Student: How does a nanobody grip a site made largely of β-strands, where greasy side chains lie among backbone groups that need hydrogen bonds? The target is Hcp, a type VI secretion system protein from Alphaproteobacteria.

Target: MTIFMHYDGIEGEHSLNGEAGYIKLESLGWGMSRASGAVRAGLRARTEPAVTEVTCTKVSDTSTIGLLTEGFTGKFDRMVTISFVRQGTGMLLPYLVYTLGEAGIASFQHSSAGDGVPMESFAINFTTIDIKYTAYGDDLTGVSANILYNVATGD

Starting nanobody: QVQLQESGGGSVQAGGSLKLSCAASGRTGRIENVGWFRQAPGQDREFVATILWGGLAFYADSVKGRFTISRDNAKNTGYLQMNSLKPEDTAVYYCAAVIQDPEDPAIYTFYWGQGTQVTVSS

In silico complex, binder last:
């Protein structure tokens, strides 16, 4: 299982013939929560959902300066796609895809230990999040489903 | 209705090069990935290379550094550039693809091509 990010305007080290380069990620974290209300007669009070920024870690690479530049400029108008990819019968299968709209870098941290490779963590803020899961069968046929949420409108 | 057709196979001496093409015909949605596989006589079909729509590519260890997979999304065509060919690369090469249904974007279907022969003489 490998996680790759395409960040609009920023190339990573996983470039191929004529296509924008991908950025390899080590981890992704994201969550949603909703406060629970009191339960009476089988009814629960409705609350608004809260979503987190998408947090990522990566090894430092050629994308580091581009991501830092985005963080310092404060633009939140990018499209960012993060794909979880596995191999089935050799084919690359993107089975879980996050698409972040009106996105930008909200924070960036660099960490290095003496003998270790430099590691980075960063957070992506966004207006929209689309999460798509594709279930592939043994014959590599697939069926997907997604959810799209807009933080600004609550939909 | 969708068909994958390979071309560019043939005979070449060791050290030579060939470029294979795989064209998808018929009505398609997005071609999510393209792959190349090969089958030598008496052996199972083996993975060679694969490339996603956005250009991310993976290779079998036996071909890394010698083969390059690419694609032209506007032409619905995948390519395999094969350099420094060895007699061990002799096989029927098959294109494969996972293709989104043009009318239901939640559905993906896997297709095989017909195969093209590559023969590398010593």
């Amino acid at each position: 299982m490998t996680i790759f990010m395409h960040y609009d305007g920023i190339e990573g080290e996983h470039s191929l013939n004529g296509e924008a380069g991908y950025i390899k990620l080590e981890s992704l974290g994201w969550g949603m929560s909703r406060a629970s209300g009191a339960v009476r007669a089988g009814l629960r009070a409705r609350t608004e959902p809260a979503v987190t920024e998408v947090t990522c870690t990566k090894v430092s690479d050629t994308s580091t300066i581009g991501l830092l530049t985005e963080g310092f400029t404060g633009k939140f108008d990018r499209m960012v796609t993060i794909s979880f990819v596995r191999q089935g019968t050799g084919m690359l299968l993107p089975y879980l895809v996050y698409t972040l709209g009106e996105a930008g870098i909200a924070s960036f941290q660099h960490s290095s230990a003496g003998d270790g490779v430099p590691m980075e963590s960063f957070a992506i803020n966004f207006t929209t999040i689309d999460i798509k899961y594709t279930a592939y069968g043994d014959d590599l046929t697939g069926v997907s489903a997604n959810i799209l949420y807009n933080v600004a409108t609550g939909d | 209705q969708v068909q994958l057709q390979e071309s560019g196979g043939g005979s070449v001496q060791a050290g030579g090069s060939l470029k294979l093409s795989c064209a998808a015909s018929g009505r398609t949605g997005r071609i999510e990935n393209v792959g190349w596989f090969r089958q030598a006589p008496g052996q199972d079909r083996e993975f060679v290379a694969t490339i996603l729509w956005g250009g991310l590519a993976f290779y079998a260890d036996s071909v890394k550094g010698r083969f390059t997979i690419s694609r032209d999304n506007a032409k619905n065509t995948g390519y395999l550039q094969m350099n420094s060919l060895k007699p061990e690369d002799t096989a029927v090469y098959y294109c494969a693809a996972v293709i989104q249904d043009p009318e239901d974007p939640a559905i993906y279907t896997f297709y095989w091509g017909q195969g093209t022969q590559v023969t590398v003489s010593s």

Tutor: It has to cover the greasy parts without stranding the polar ones. All structures and binding changes here are computed, and none is confirmed by measurement. Numbering is sequential along each chain, not an antibody scheme. Mutations are always in the binder, and each candidate is built from and compared with the incumbent, the best design so far.

Student: In CDR2, Leu52 rests against the target's Leu92 and Pro94. What does leucine 52 to tyrosine do to affinity?

Tutor: It is predicted to lower it sharply. No reliable binding arrangement emerges, so I can only infer that the ring is too bulky there.

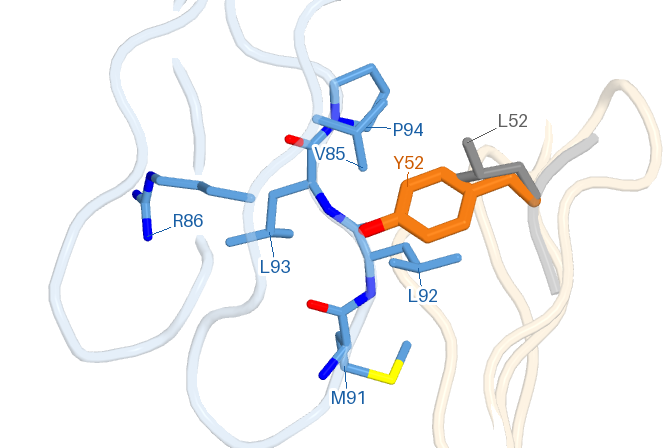
Leucine 52 to tyrosine, overlaid on the earlier pose, with the old side chain gray, the new orange, and target residues including Leu92 and Pro94 blue. Here and below, any dashes link polar atoms that lie close in one sampled model; some don't hold up in repeat predictions, and the text doesn't count them.

Student: Phe58 touches the target's Phe4 and Leu92, and Ala96 in CDR3 touches its Met91. Rate phenylalanine 58 to methionine plus alanine 96 to methionine.

Tutor: Strongly negative, by prediction. The complex is too uncertain to show contacts, and neither mutation can be blamed alone.

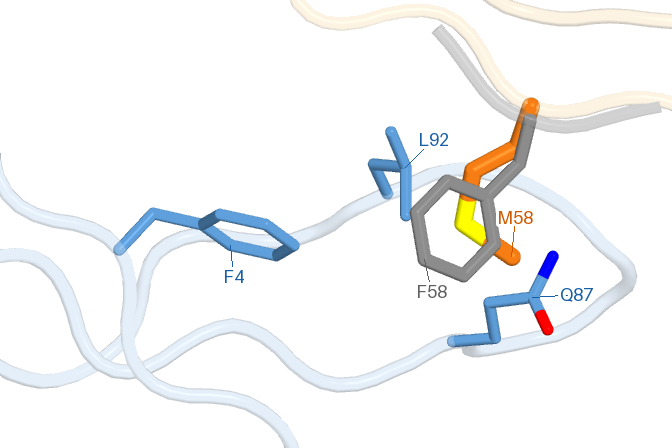
Phenylalanine 58 to methionine, overlaid on the earlier pose near target Phe4, Gln87 and Leu92.

Student: Asn33 in CDR1 contacts target Met91 and hydrogen-bonds to the backbone of target Leu92. Is asparagine 33 to serine predicted to be an improvement?

Tutor: Yes, and it becomes the incumbent. Serine gives up Met91 but keeps the hydrogen bond, and the binder's Thr50 gains one to the same backbone. A shorter polar side chain may let both reach that strand.

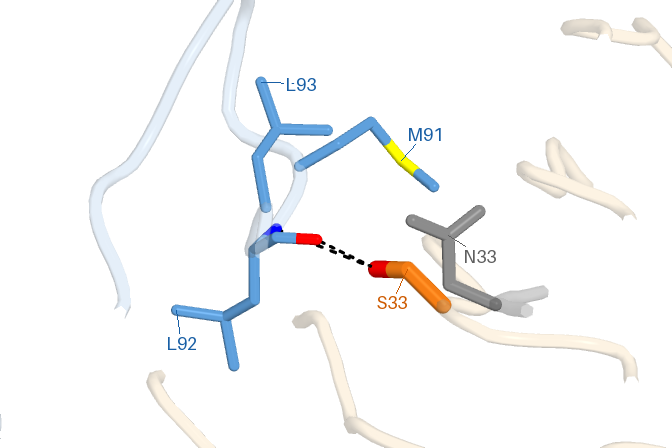
Asparagine 33 to serine, beside target Met91, Leu92 and Leu93.

Student: Leu56 in CDR2 now lies against target Thr2, Phe4, Tyr22 and Leu92. Is binding worse or better with leucine 56 to isoleucine?

Tutor: Neither; predicted binding is about unchanged, so leucine stays. Isoleucine retains Phe4 and Tyr22, which suggests that covering these aromatic rings is enough.

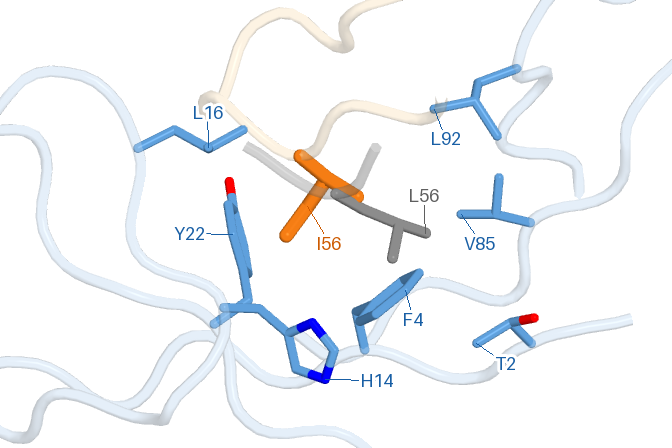
Leucine 56 to isoleucine, among target Thr2, Phe4, Tyr22 and Leu92.

Student: Take serine 33 to methionine, glycine 55 to valine, leucine 56 to arginine and phenylalanine 110 to alanine. Ser33 and Leu56 sit as described, Gly55 grazes target Leu16 and Tyr22, and Phe110 in CDR3 covers target Met91 and Leu140. What happens to affinity?

Tutor: It falls steeply in the prediction, with no dependable pose. Losing a hydroxyl, removing a ring and putting charge on a greasy patch could each contribute.

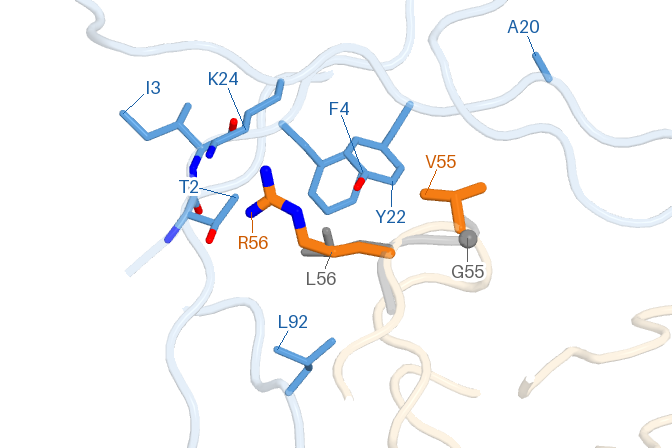
Leucine 56 to arginine and glycine 55 to valine, overlaid on the earlier pose near target Phe4 and Tyr22.

Student: Tyr108 in CDR3 hydrogen-bonds to target Lys132, lies on Thr134 and Gly142, and pairs backbones with that glycine. How do you rate tyrosine 108 to phenylalanine?

Tutor: Negative, most likely, on the computed evidence. The packing and backbone pairing survive, but the Lys132 bond goes, suggesting that the hydroxyl matters. The binder's Arg30 also ends up near that like-charged lysine, and its Ile107 leaves target Val143.

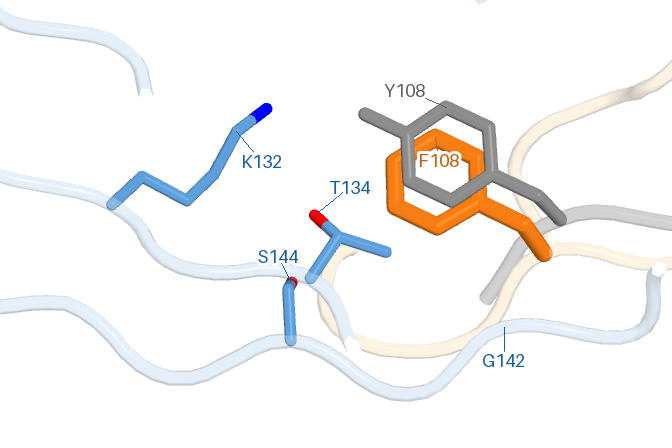
Tyrosine 108 to phenylalanine, with target Lys132, Thr134 and Gly142.

Student: Would alanine 96 to leucine, where alanine touches target Met91, improve on the incumbent?

Tutor: No, it is a predicted step backward. Leucine still meets Met91, but the binder's Phe110 trades that methionine for target Tyr136, Thr141 and a backbone bond with Leu140. Framework Phe37 loses target Thr89. The extra bulk seems to displace its neighbours.

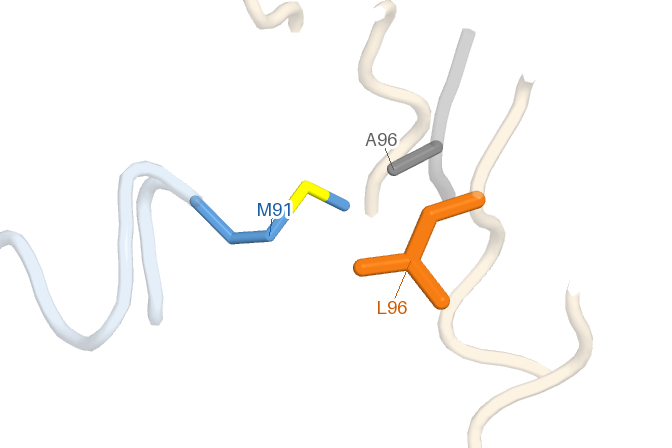
Alanine 96 to leucine, beside target Met91.

Student: Is binding worse or better with leucine 56 to isoleucine plus tyrosine 108 to histidine? The old residues reach the target's aromatic pair and Lys132, respectively.

Tutor: Worse, as modelled. Ile56 keeps both rings, while His108 keeps Thr134 and Gly142 but misses Lys132, and binder Ile107 again loses Val143. Since isoleucine alone is about neutral, histidine is the likelier cause.

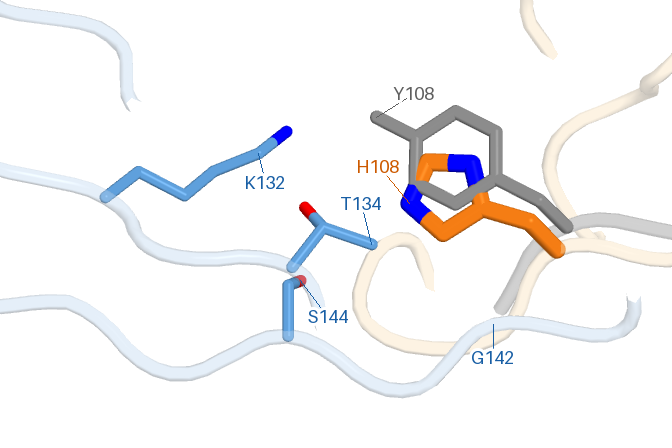
Tyrosine 108 to histidine, with target Lys132, Thr134 and Gly142.

Student: Consider leucine 52 to methionine, alanine 97 to threonine, tyrosine 108 to threonine and phenylalanine 110 to valine. Leu52 now nestles among target Phe4, Val85, Leu92 and Pro94, Ala97 skims Met91, and both binder aromatics hold their usual partners. What does this do to affinity?

Tutor: It greatly lowers predicted affinity, leaving no trustworthy pose. Stripping both rings from CDR3 is a plausible cause, though not an isolated one.

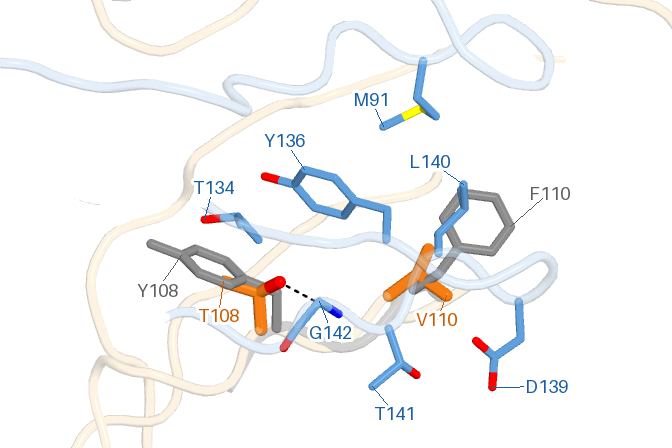
Tyrosine 108 to threonine and phenylalanine 110 to valine, near target Met91, Thr134 and Leu140.

Student: Thr50 in CDR2 touches target Leu92 and bonds to its backbone, while Tyr108 bonds to Lys132. Rate threonine 50 to serine with tyrosine 108 to leucine.

Tutor: Negative, the prediction says. Ser50 keeps its bond and adds Met91, and the binder's Gly54 backbone bonds to Tyr22. Leu108 holds Gly142 but loses Lys132 and Thr134, and binder Ile107 loses Val143, so the cost probably lies in CDR3.

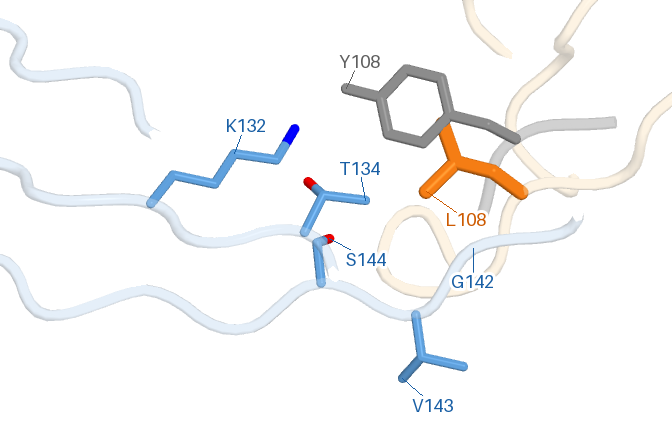
Tyrosine 108 to leucine, with target Lys132, Thr134 and Gly142.

Student: Gly54 in CDR2 only brushes target Ala20 and Tyr22. Is glycine 54 to methionine expected to be an improvement?

Tutor: No, roughly equal, so glycine stays. Methionine leans on Tyr22 while the binder's Phe58 loses target Gln87, perhaps an even trade.

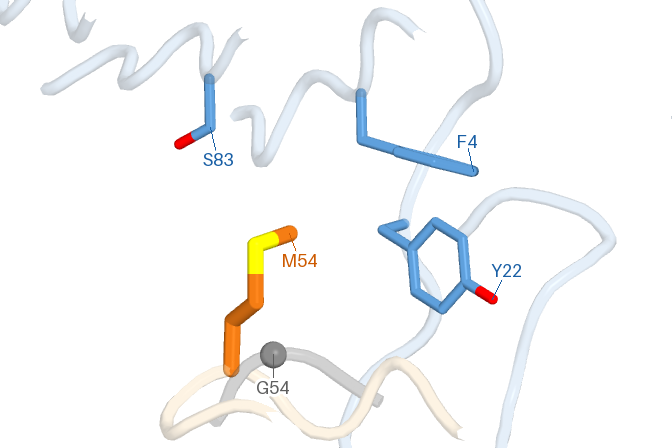
Glycine 54 to methionine, near target Phe4, Tyr22 and Ser83.

Student: With Thr50 bonded to target Leu92 and Gly54 near Tyr22, is binding worse or better after threonine 50 to isoleucine and glycine 54 to glutamate?

Tutor: Far worse by computation, with no convincing complex. Isoleucine has no hydroxyl to offer the target backbone, which may explain it, but the mutations are not separated.

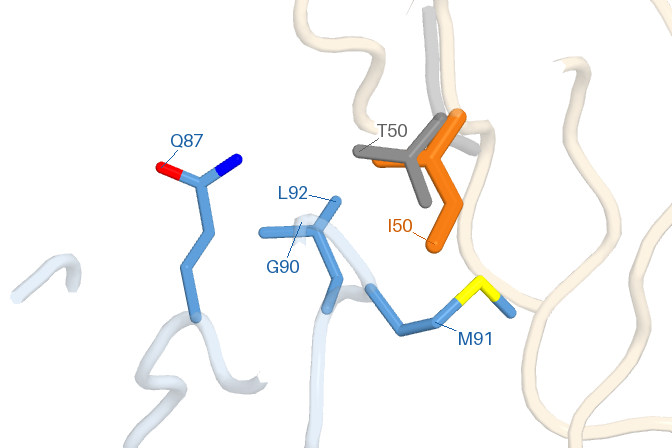
Threonine 50 to isoleucine, overlaid on the earlier pose near target Met91 and Leu92.

Student: In CDR2, Ala57 has no steady partner, and Phe58 contacts target Gln87 and Leu92. Tell me what alanine 57 to threonine plus phenylalanine 58 to alanine does to affinity.

Tutor: It raises predicted affinity, and both mutations carry forward. Thr57 grazes Tyr22 and Leu92, Ala58 keeps Leu92, and the binder's Gly54 backbone gains a bond to target His6. The loop may settle better, though neither mutation earns sole credit.

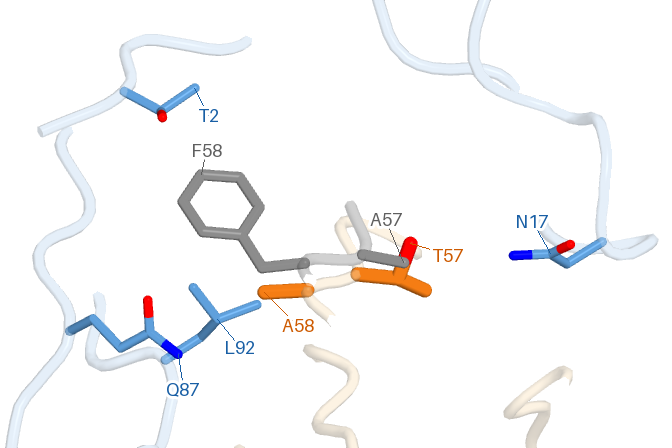
Phenylalanine 58 to alanine and alanine 57 to threonine, near target Gln87 and Leu92.

Student: Rate serine 33 to threonine, glycine 54 to glutamate, leucine 56 to isoleucine and valine 98 to isoleucine. Ser33 and Gly54 bond to target Leu92 and His6, respectively. Leu56 touches target Thr2, Phe4, Tyr22, Val85 and Leu92, and Val98 in CDR3 hardly reaches target Met91, Leu93, Tyr136 and Leu140.

Tutor: Positive in the prediction, giving a new incumbent. Thr33 keeps the hydrogen bond and presses against Met91 and Leu92, while Ile98 meets Met91 and Leu140. Glu54 exchanges the His6 bond for contact with Phe4, and Ile56 retains Phe4 and Tyr22. Small additions around Met91 may fill gaps, but the gain belongs to the set.

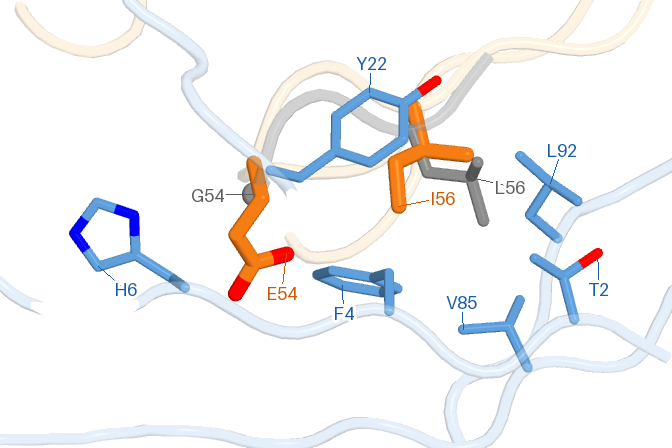
Leucine 56 to isoleucine and glycine 54 to glutamate, with target Phe4, His6 and Tyr22.

Student: Ile56 sits on target Phe4 and Tyr22. Is isoleucine 56 to valine a predicted improvement?

Tutor: No, about level, so isoleucine stays. Valine touches both rings and Leu92, so this position appears to accept several branched hydrophobic residues.

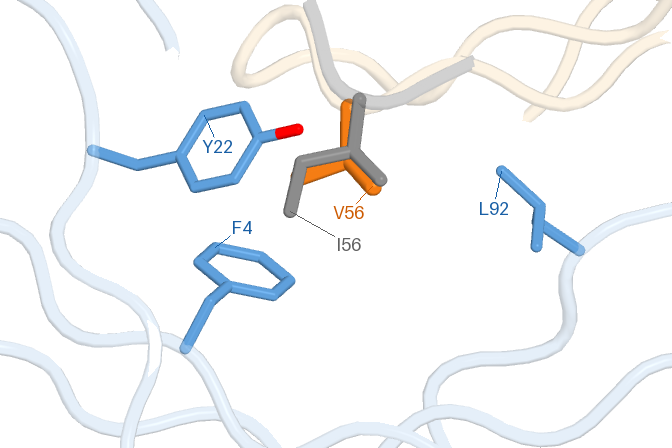
Isoleucine 56 to valine, with target Phe4, Tyr22 and Leu92.

Student: Is binding worse or better with glutamate 54 to aspartate, isoleucine 56 to leucine, alanine 58 to phenylalanine and alanine 106 to serine? The first three cover target Phe4, Tyr22 and Leu92 between them, and Ala106 in CDR3 bonds through its backbone to target Ser144.

Tutor: Predicted to be worse. Asp54 adds bonds to His6, Leu56 adds Val85 and Leu92, and Ser106 keeps Ser144, so those contacts don't explain it. Possible costs are Phe58 taking Gln87 instead of Leu92, and binder Arg30 approaching Lys132.

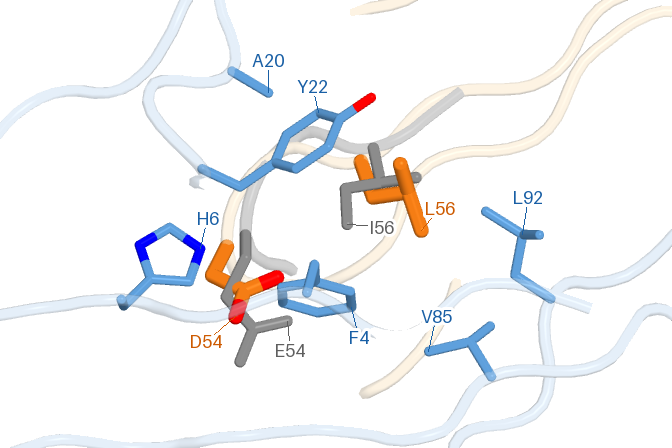
Isoleucine 56 to leucine and glutamate 54 to aspartate, with target Phe4, His6 and Tyr22.

Student: Gly35 in CDR1 skims target Met91 and Pro105 in CDR3 skims Ser144, while Tyr108 and Phe110 sit as before. What do glycine 35 to aspartate, proline 105 to alanine, tyrosine 108 to leucine and phenylalanine 110 to tyrosine do to affinity?

Tutor: They lower computed affinity severely, and the pose shifts. Asp35 meets Met91, Leu108 loses Lys132 and Thr134, and Tyr110 loses Met91. The binder's Thr33 also loses its Leu92 bond, and its Glu32 leaves Pro94. A charge against greasy methionine may compound the loss of Tyr108.

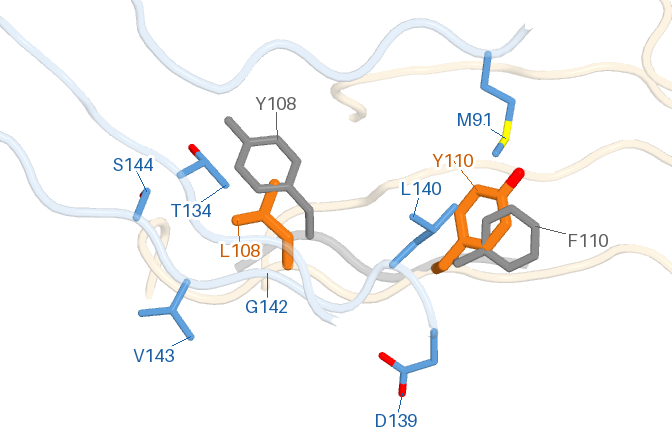
Tyrosine 108 to leucine and phenylalanine 110 to tyrosine, near target Met91, Leu140 and Gly142.

Student: Which design is best overall?

Tutor: The incumbent carrying Thr33, Glu54, Ile56, Thr57, Ala58 and Ile98. It is predicted to bind far better than the start, with a confidently modelled interface.

Its sequence: QVQLQESGGGSVQAGGSLKLSCAASGRTGRIETVGWFRQAPGQDREFVATILWEGITAYADSVKGRFTISRDNAKNTGYLQMNSLKPEDTAVYYCAAIIQDPEDPAIYTFYWGQGTQVTVSS

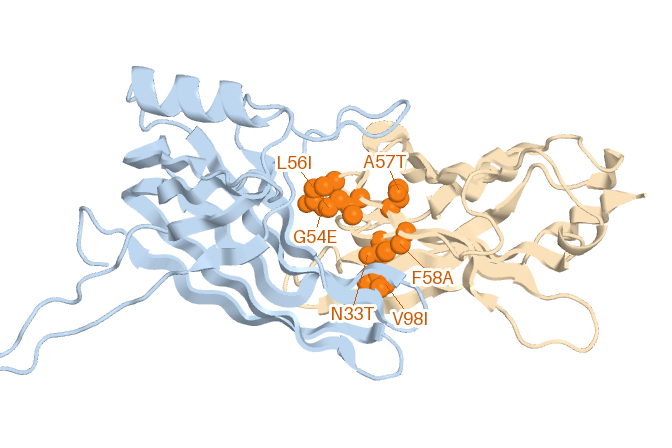
The final complex, with the target pale blue, the binder pale orange and side chains that differ from the start as orange spheres.

Student: What does this target want from a binder?

Tutor: The predictions favor a close hydrophobic fit around target Met91 and Leu92, supplied by the binder's Phe37, Leu52, Ala96, Ile98 and Phe110, with small hydroxyl-bearing residues at 33 and 50 near the target backbone. They favor tyrosine at 108 to reach target Lys132, alongside CDR3 backbone bonds to target Gly142 and Ser144. Binder position 56 suits a branched hydrophobic side chain against target Phe4 and Tyr22, and Thr57 with Ala58 is favored as a pair. They argue against replacing Tyr108 and against bulk such as tyrosine at 52 or leucine at 96. Less certainly, since the evidence comes from combined mutations, they disfavor charge at 35 or 56 and shrinking Phe110.